The surface that this binder covers, on an RpiR family transcriptional regulator from Bacillales, centres on a short helix and takes in the neighbouring loops, a little of a strand and the end of a second helix. It mixes nonpolar side chains with polar and charged ones and with exposed backbone. The binder is a helical minibinder of 88 residues.

Target sequence: MGVGVGQILSRIENVMPKLTQSEQKVARFVLESPEEAMLMSVQEMASRSLSSSASVVRFCRSIGLKGFPELKVALSADLAQGQKSGYFDLNKNENTAEIVDKILSNVIQSLKDTVGQLDVEMIEKVAHSLYMAPVIFAYGIGASALVAEDIAQKWLRMGKNVYAFHDIHVLTMSMANAPKGSVFIGISYSAATREVLELMKFAQKSGLTTVSFTGFGRSELSDISDFNLFTSLAPEAKVRSAATSSKHSQFFIVDVLYYAYASININDSIDKITRTRKATNELKNLPET

Starting binder sequence: MTFEEFYEKLKELLEENKDNEIMFYFLYGLIVVVAELLGEDPSSLKDKDPEKFKLAYKAAAVVFNIYLSSGYTPDEIYEYLKERAKRN

This is the structural model for those sequences.
């Protein structure tokens, strides 16, 4: 299946903005008619999506599949599981119990999609960079500012110098003169926040280690950064409540990172104790003659 | 070097960086931070842009405390700031 999120339809929605126009035609058809798409040849899908067979094959590869046969297998598996996207929009006359169910379902789906694409090695690299950093700077606007504050509060409790400065001038002056190994975390769910991109460029020029924290996908922001943290992309244009879901996924990644960071301290302490015990035992067991 | 010598060298570095706005205001803020620690009167330096000074002082106080808590000596801090001034 080759699908890390566990559902191909959700993956297609998540990568839609990154597809070419021809690939988007294919993607929209598959999302609208997944049962029919499962039964088609590549030529039939090209015809129905008003695209080409080459575009259908490229679409499959753009969403992480080896080719068209794997798409049909992945669609079949999704439909057998009984879920199309896992995201729901709110309706005008829903009661509170219905709202609770839809919000919960959206949050759960966002977390599942995020876990399905999670790069554990990247988490470990970022955690290590934070562990070695003399100071950590985190920045985001709007809802992403809340994520920056969550990072600041958590790493402050770990004894790190960490700042979620709101003022760009204080931030840039601090980064320009921060000690070597300092880290900047730029947070932009859309990956398109101009201020975050410009601050990331400045951090890179200033010699900081750079971490982008965005919704899934390639962007200028992720390309220029040393490390990348991703959440899933909720289909916010289609589902107005999806913005709430992405916030929870961002906090989830921060929590994963926080506990990965904490495990470095535990491992380092264990390593130091083990090395000391080994040296002591060697002196007792191998006296010099 | 002593912190008194560091303070004097920072004033020299400030003069060398008049045309580098970020470094100039950072060094200005830092000189005031160090002067306060030494009990010196930095009043001759306070006729600059008050709003930029407030921001620079905050950034300088933060960064200086990071260097000190990380165990940097005045010599090491000065050389690093001098290197950063060349890049900016």
């Amino acid at each position: 299946m080759g699908v890390g999120v566990g559902q191909i339809l959700s993956r297609i929605e998540n990568v839609m903005p990154k597809l070419t126009q021809s690939e988007q035609k294919v993607a929209r058809f598959v999302l609208e008619s997944p049962e029919e798409a499962m039964l088609m040849s590549v030529q039939e899908m090209a015809s129905r999506s008003l695209s080409s067979s080459a575009s259908v094959v490229r679409f499959c590869r753009s969403i992480g599949l080896k080719g068209f046969p794997e798409l049909k297998v992945a669609l079949s598996a999704d439909l057998a599981q009984g879920q199309k996207s896992g995201y729901f929009d709110l309706n005008k006359n829903e009661n509170t119990a219905e709202i609770v169910d839809k919000i919960l379902s959206n949050v759960i789906q966002s977390l599942k999609d995020t876990v399905g694409q999670l790069d554990v090695e990247m988490i470990e690299k970022v955690a290590h960079s934070l562990y070695m950093a003399p100071v950590i700077f985190a920045y985001g606007i709007g809802a992403s500012a809340l994520v920056a504050e969550d990072i600041a509060q958590k790493w402050l409790r770990m004894g790190k110098n960490v700042y979620a400065f709101h003022d760009i001038h204080v931030l840039t002056m601090s980064m320009a003169n921060a000690p070597k190994g300092s880290v900047f975390i730029g947070i932009s769910y859309s990956a398109a926040t101009r201020e975050v991109l410009e601050l990331m460029k400045f951090a890179q020029k200033s010699g900081l280690t750079t971490v982008s924290f965005t919704g899934f996908g390639r962007s200028e922001l992720s390309d220029i950064s040393d490390f990348n943290l991703f959440t899933s992309l909720a289909p916010e244009a289609k589902v107005r409540s999806a913005a709430t879901s992405s916030k929870h996924s961002q906090f989830f990644i921060v929590d994963v990172l926080y506990y990965a960071y904490a495990s470095i301290n535990i491992n380092d302490s264990i390593d130091k104790i083990t090395r000391t015990r080994k040296a002591t035992n060697e002196l007792k067991n191998l006296p010099e003659t | 070097m002593t912190f008194e010598e560091f303070y004097e060298k920072l004033k020299e570095l400030l003069e060398e960086n008049k045309d580098n706005e970020i470094m100039f205001y950072f060094l200005y803020g830092l000189i005031v931070v160090v002067a306060e620690l030494l009990g010196e009167d930095p009043s001759s330096l306070k006729d600059k842009d008050p709003e930029k000074f407030k921001l620079a002082y905050k950034a300088a106080a933060v960064v200086f405390n990071i260097y000190l808590s990380s165990g940097y000596t005045p010599d090491e801090i000065y050389e690093y700031l001098k290197e950063r001034a060349k890049r900016n």

Nothing here rests on measurement; every structure and every effect on binding is predicted.

At the start, the binder's third helix supplies much of the interface. Its Leu55 lies against target Asp167, His169 and Val170, its Ala56 and Ala59 against Met173, and its Val63 against Ser174 and Asn177. The binder's second and fourth helices add further contacts. Each trial alters the incumbent, meaning the best design so far, and is judged against it. All changes are in the binder.

Trial 1 is Leu55Ile+Tyr67Phe, and the predicted effect on binding is a decrease. In the incumbent, binder Tyr67 hydrogen-bonds to the backbone of target Asn177 and rests against Ala178 and Pro179. Phenylalanine lacks the hydroxyl for such a bond, while isoleucine at binder position 55 moves the side chain's branch closer to the backbone. Either could hurt, but the variant cannot be placed reliably on the target, and the two effects are not separable. The starting design stays.

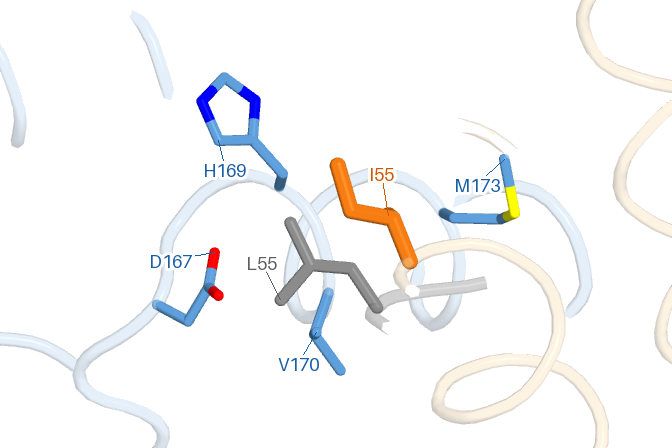
Leu55Ile, with the old side chain in gray, the new one in orange, and target Asp167, His169, Val170 and Met173 in blue. Dashes in these pictures mark polar contacts in a single prediction; a bond that most other predictions lack is treated as absent in the text.

Trial 2 puts Leu55Lys in the binder, which is predicted to bind far better than the incumbent. Leucine lay against target Asp167 with nothing to offer its negative charge. Lysine forms a salt bridge with that residue and still touches Val170. The gain plausibly comes from the two parts of lysine, a hydrocarbon stem that suits the valine and a positive tip that suits the aspartate. The change is carried forward.

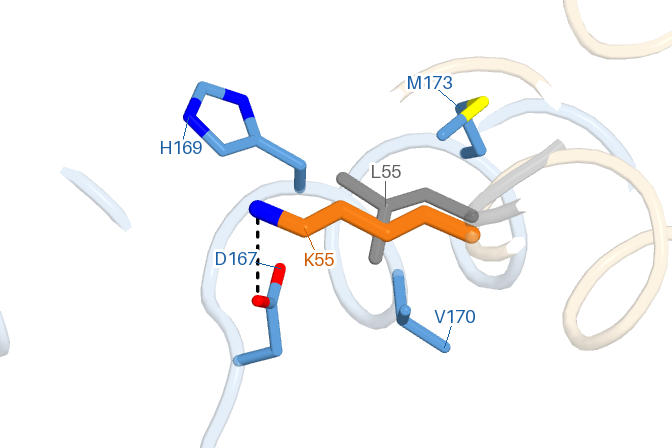
Leu55Lys beside target Asp167, His169, Val170 and Met173.

In trial 3, variant Ala56Gly is computed to be affinity-enhancing. Alanine, in the third helix, pressed against target Met173, which glycine only grazes, and Tyr25 of the binder's second helix now meets that methionine. Glycine usually costs a helix some stability, but removing the methyl group may here let the binder settle differently around Met173. This variant becomes the incumbent.

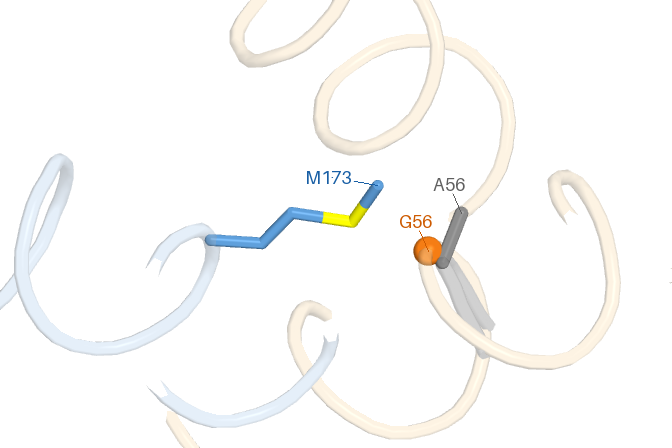
Ala56Gly near target Met173, with the old binder laid onto the new pose.

Binding after Ile66Leu+Arg87Lys, trial 4, is tentatively predicted to be reduced. Leucine in the third helix keeps isoleucine's contacts with target Val135, Asn161 and Pro179 but loses Pro134. In the fourth helix, arginine's hydrogen bond to the backbone of target Ser206 gives way to a lysine that merely brushes Lys205. Both changes preserve chemical class yet give up an interaction, so either may be responsible. Neither is kept.

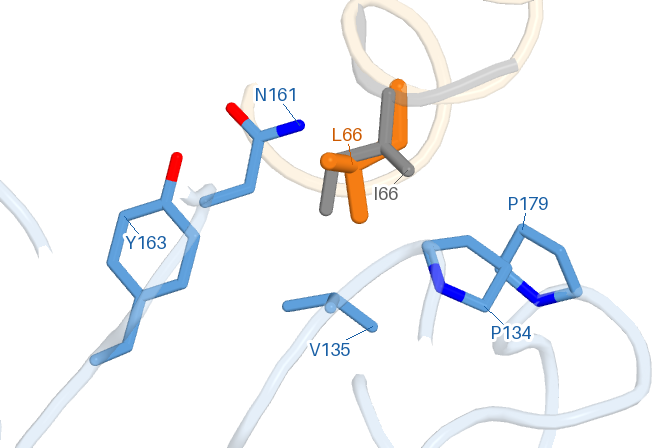
Ile66Leu among target Pro134, Val135, Asn161, Tyr163 and Pro179.

Trial 5 is Val63Gln, for which the computed effect on binding is a large decrease. Valine sits in the middle of the interface, against target Ser174 and Asn177, and with glutamine no dependable bound arrangement emerges. Polar neighbours do not guarantee a welcome for a polar residue: the longer side chain may lack room, or may bury its amide without suitable partners. Valine stays.

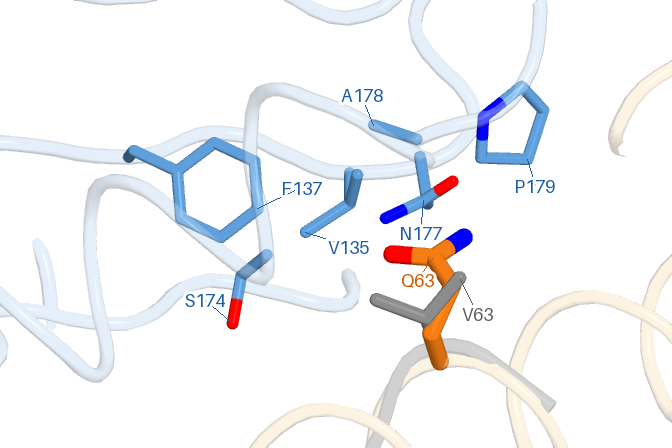
Val63Gln laid onto the earlier design's pose, with target Val135, Phe137, Ser174, Asn177, Ala178 and Pro179.

With Glu4Lys+Ile22Leu, trial 6, the binder is expected to be on par with the incumbent. Position 4, in the first helix, has no lasting contact with the target whichever charge it carries. In the second helix, leucine retains isoleucine's contacts with target Met173 and Phe202 and adds Thr172, while binder Tyr25 loses touch with Met173. This looks like an even exchange of packing, and the incumbent is retained.

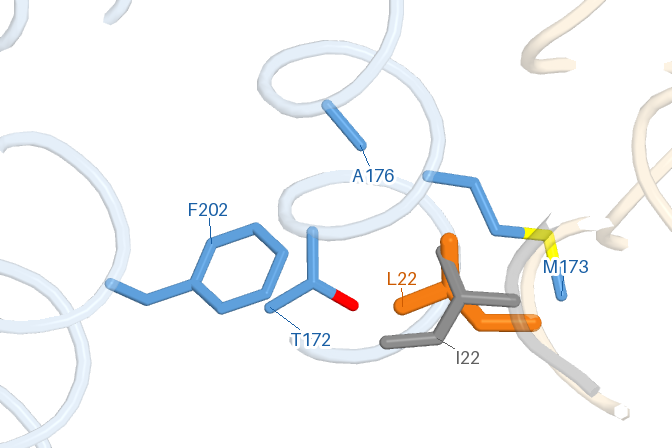
Ile22Leu with target Thr172, Met173, Ala176 and Phe202.

In trial 7, variant Glu4Asp is modelled as affinity-preserving. The change shortens an acidic side chain in the first helix, and neither form engages the target steadily, which fits the lack of an effect. It is not adopted.

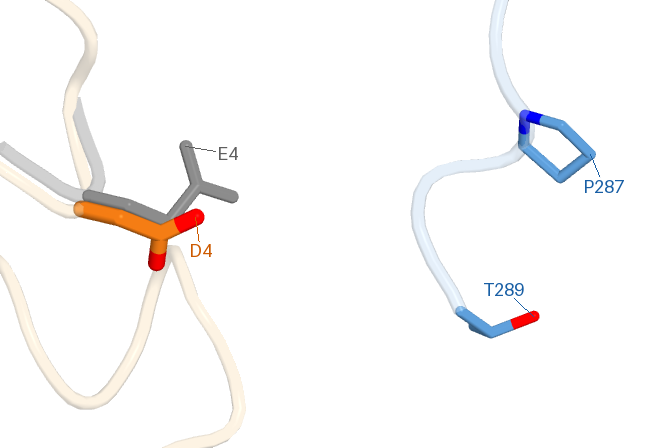
Glu4Asp, shown with target Pro287 and Thr289.

Binding after Val63Tyr, trial 8, appears greatly reduced in the prediction. A bulky aromatic ring replaces the compact valine that fitted against target Ser174 and Asn177, and the variant has no trustworthy placement. Tyrosine and glutamine differ chemically, but both reach much farther than valine, suggesting that space is limited here. The incumbent stands.

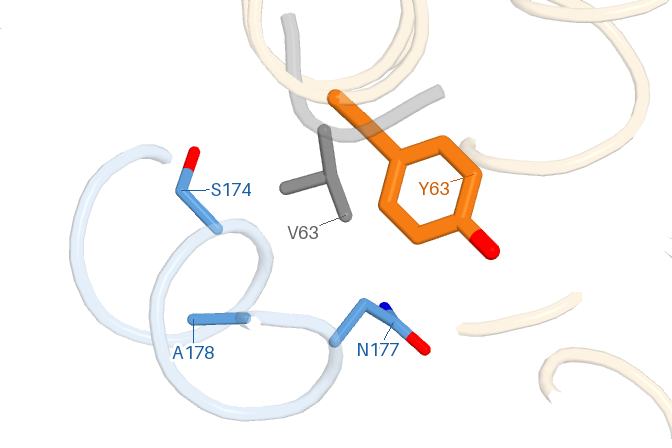
Val63Tyr beside target Ser174, Asn177 and Ala178.

Trial 9 is Leu37Phe, and the predicted effect on binding is essentially none. This position in the second helix makes no persistent target contact as either leucine or phenylalanine, so the extra nonpolar surface presumably goes unused. Leucine remains.

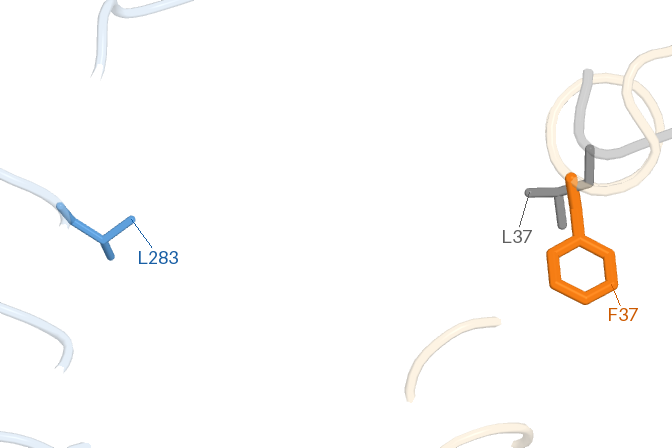
Leu37Phe, shown with target Leu283.

Trial 10 puts Lys55Leu in the binder, which is predicted to bind far more poorly than the incumbent. The restored leucine touches target His169 and Val170, as lysine does in the incumbent, but both the packing and the salt bridge with Asp167 disappear. This reversal supports the inference that charge pairing matters here, and indicates that it still does with glycine next door at binder position 56. Lysine is kept.

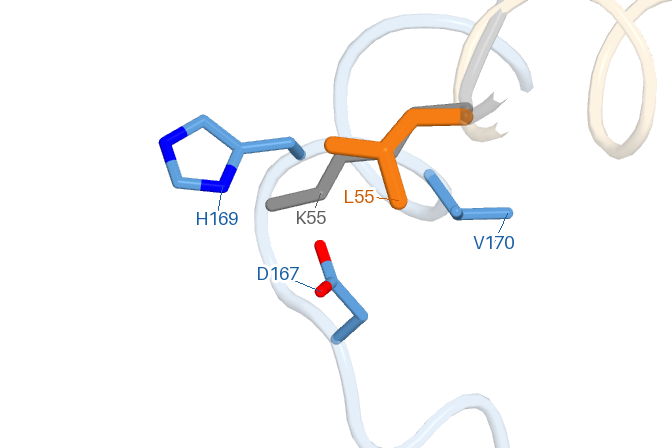
Lys55Leu beside target Asp167, His169 and Val170.

In trial 11, variant Ala59Phe+Tyr80Thr is computed to be strongly affinity-lowering. In the incumbent, Ala59 of the third helix lies against target Met173 and Ser174, and Tyr80 of the fourth against target Lys180. The variant's position on the target is too uncertain to read contacts from. A phenyl ring may collide with the target helix where a methyl group fitted, and threonine may fall short of Lys180, but neither change is tested alone. Both are discarded.

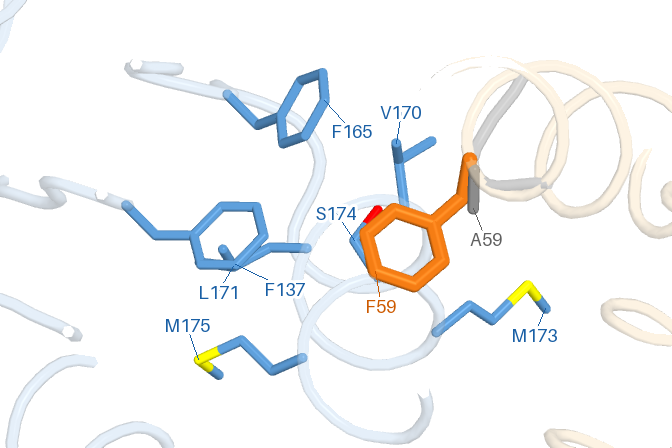
Ala59Phe laid onto the earlier design's pose, with target Phe137, Phe165, Val170, Leu171, Met173, Ser174 and Met175.

Binding after Met23Gln+Ser69Gln, trial 12, is tentatively predicted to be improved. In the second helix, methionine simply rested against target Asn177, whereas glutamine hydrogen-bonds to it. In the third, serine scarcely reached target Asn161, and the longer glutamine forms a hydrogen bond there too. An amide can both donate and accept, which makes glutamine a natural partner for asparagine. The credit belongs to the pair, and both changes enter the incumbent.

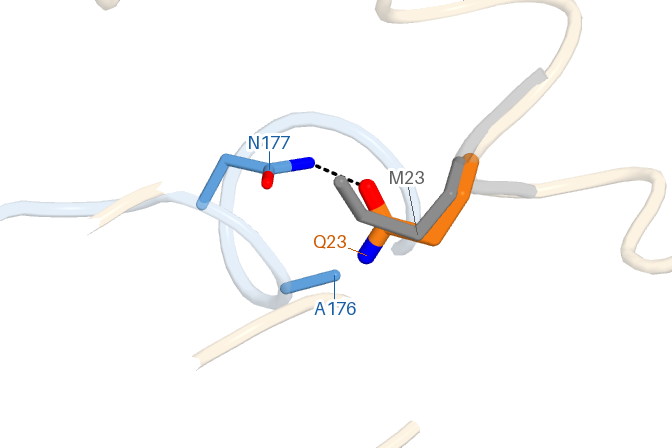
Met23Gln beside target Ala176 and Asn177.

Trial 13 is Val63Met+Tyr67Phe, and the modelled effect on binding is a decrease. Methionine keeps contact with target Ser174 and reaches Phe137 and Ala178, but leaves Asn177. Phenylalanine still lies on target Pro179 but loses tyrosine's hydrogen bond to the Asn177 backbone. A flexible methionine can apparently be accommodated, yet both changes loosen the hold on Asn177, which may explain the result. Their separate costs are unknown, and neither is carried forward.

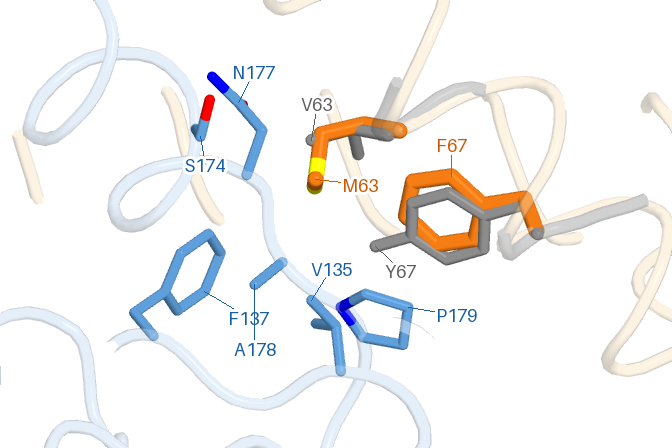
Val63Met+Tyr67Phe with target Val135, Phe137, Ser174, Asn177, Ala178 and Pro179.

With Gln23Phe+Leu81Phe, trial 14, the binder is expected to be far poorer than the incumbent. Phenylalanine at position 23 forfeits the hydrogen bond to target Asn177 and hardly touches it, while the one at position 81, in the fourth helix, contacts Asn177 as leucine did. Elsewhere, binder Arg84 gains packing against target Ala176, but binder Ile22, Tyr25 and Tyr80 part from target Phe202, Met173 and Pro179, respectively. Such scattered losses suggest that the added bulk shifts the binder on the surface. The incumbent is unchanged.

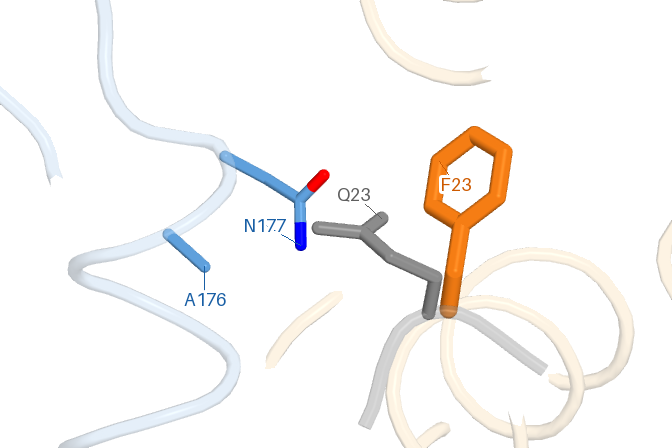
Gln23Phe beside target Ala176 and Asn177.

In trial 15, variant Lys58Arg+Leu81Ile is predicted to be affinity-preserving. Arginine in the third helix lies against target Phe165 and Val170 just as lysine did, probably because both have a long hydrocarbon stem. Isoleucine at position 81 makes only glancing contact with target Asn177, where leucine packed, without an evident net cost to the pair. The incumbent is retained.

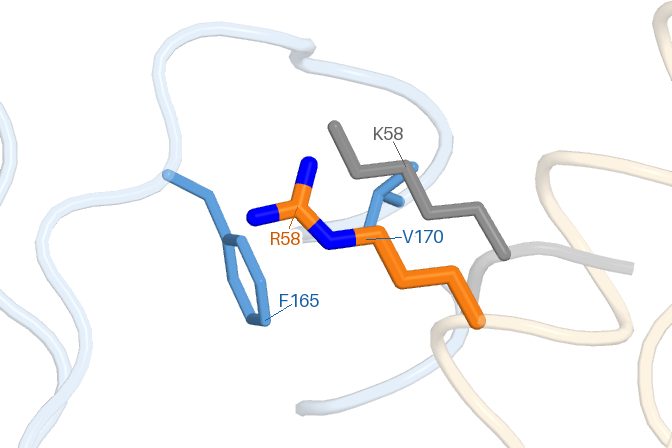
Lys58Arg beside target Phe165 and Val170.

The best design overall is the one from trial 12. It carries Met23Gln+Leu55Lys+Ala56Gly+Ser69Gln, has a confidently modelled interface, and is predicted to bind far better than the starting design.

Final binder sequence: MTFEEFYEKLKELLEENKDNEIQFYFLYGLIVVVAELLGEDPSSLKDKDPEKFKKGYKAAAVVFNIYLQSGYTPDEIYEYLKERAKRN

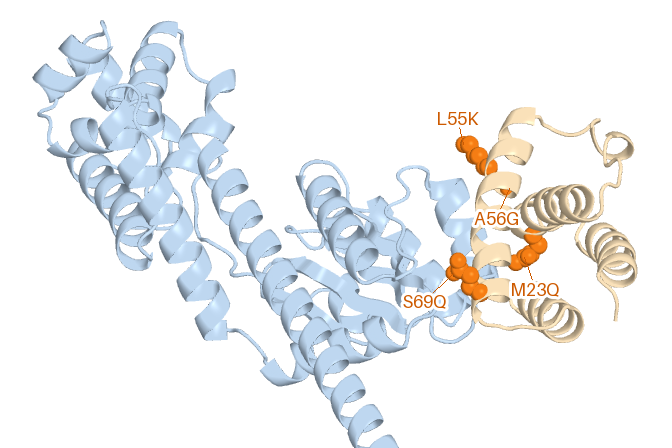
The whole final complex, with the target in pale blue, the binder in pale orange, and the side chains that differ from the start as orange spheres.

Against this target, the predictions favor a close-fitting third helix with well-matched polar groups around it. The clearest preference is for lysine over leucine at binder position 55, where it pairs with target Asp167. Facing the target helix from Met173 to Asn177, they favor small side chains: glycine at binder position 56, valine at 63 and, on less direct evidence, alanine at 59. Glutamines at binder positions 23 and 69, favored as a pair, hydrogen-bond to target Asn177 and Asn161.

The best model also keeps binder Ile22, Tyr25 and Phe26 around target Met173, binder Val62 against target Tyr163 and Phe165, and binder Ile66 against target Pro134, Val135 and Pro179. Binder Tyr67, Tyr80, Arg84, Arg87 and Asn88 supply hydrogen bonds to the target's backbone. Conservative changes at binder positions 22, 58 and 81 appear tolerated in the combinations tried, and those tried at 4 and 37 offer nothing. The predictions argue against long or bulky side chains at position 63 and, from combined changes only, against aromatic rings at 23, 59 and 81 and seemingly mild swaps that give up the hydrogen bonds of Tyr67 or Arg87.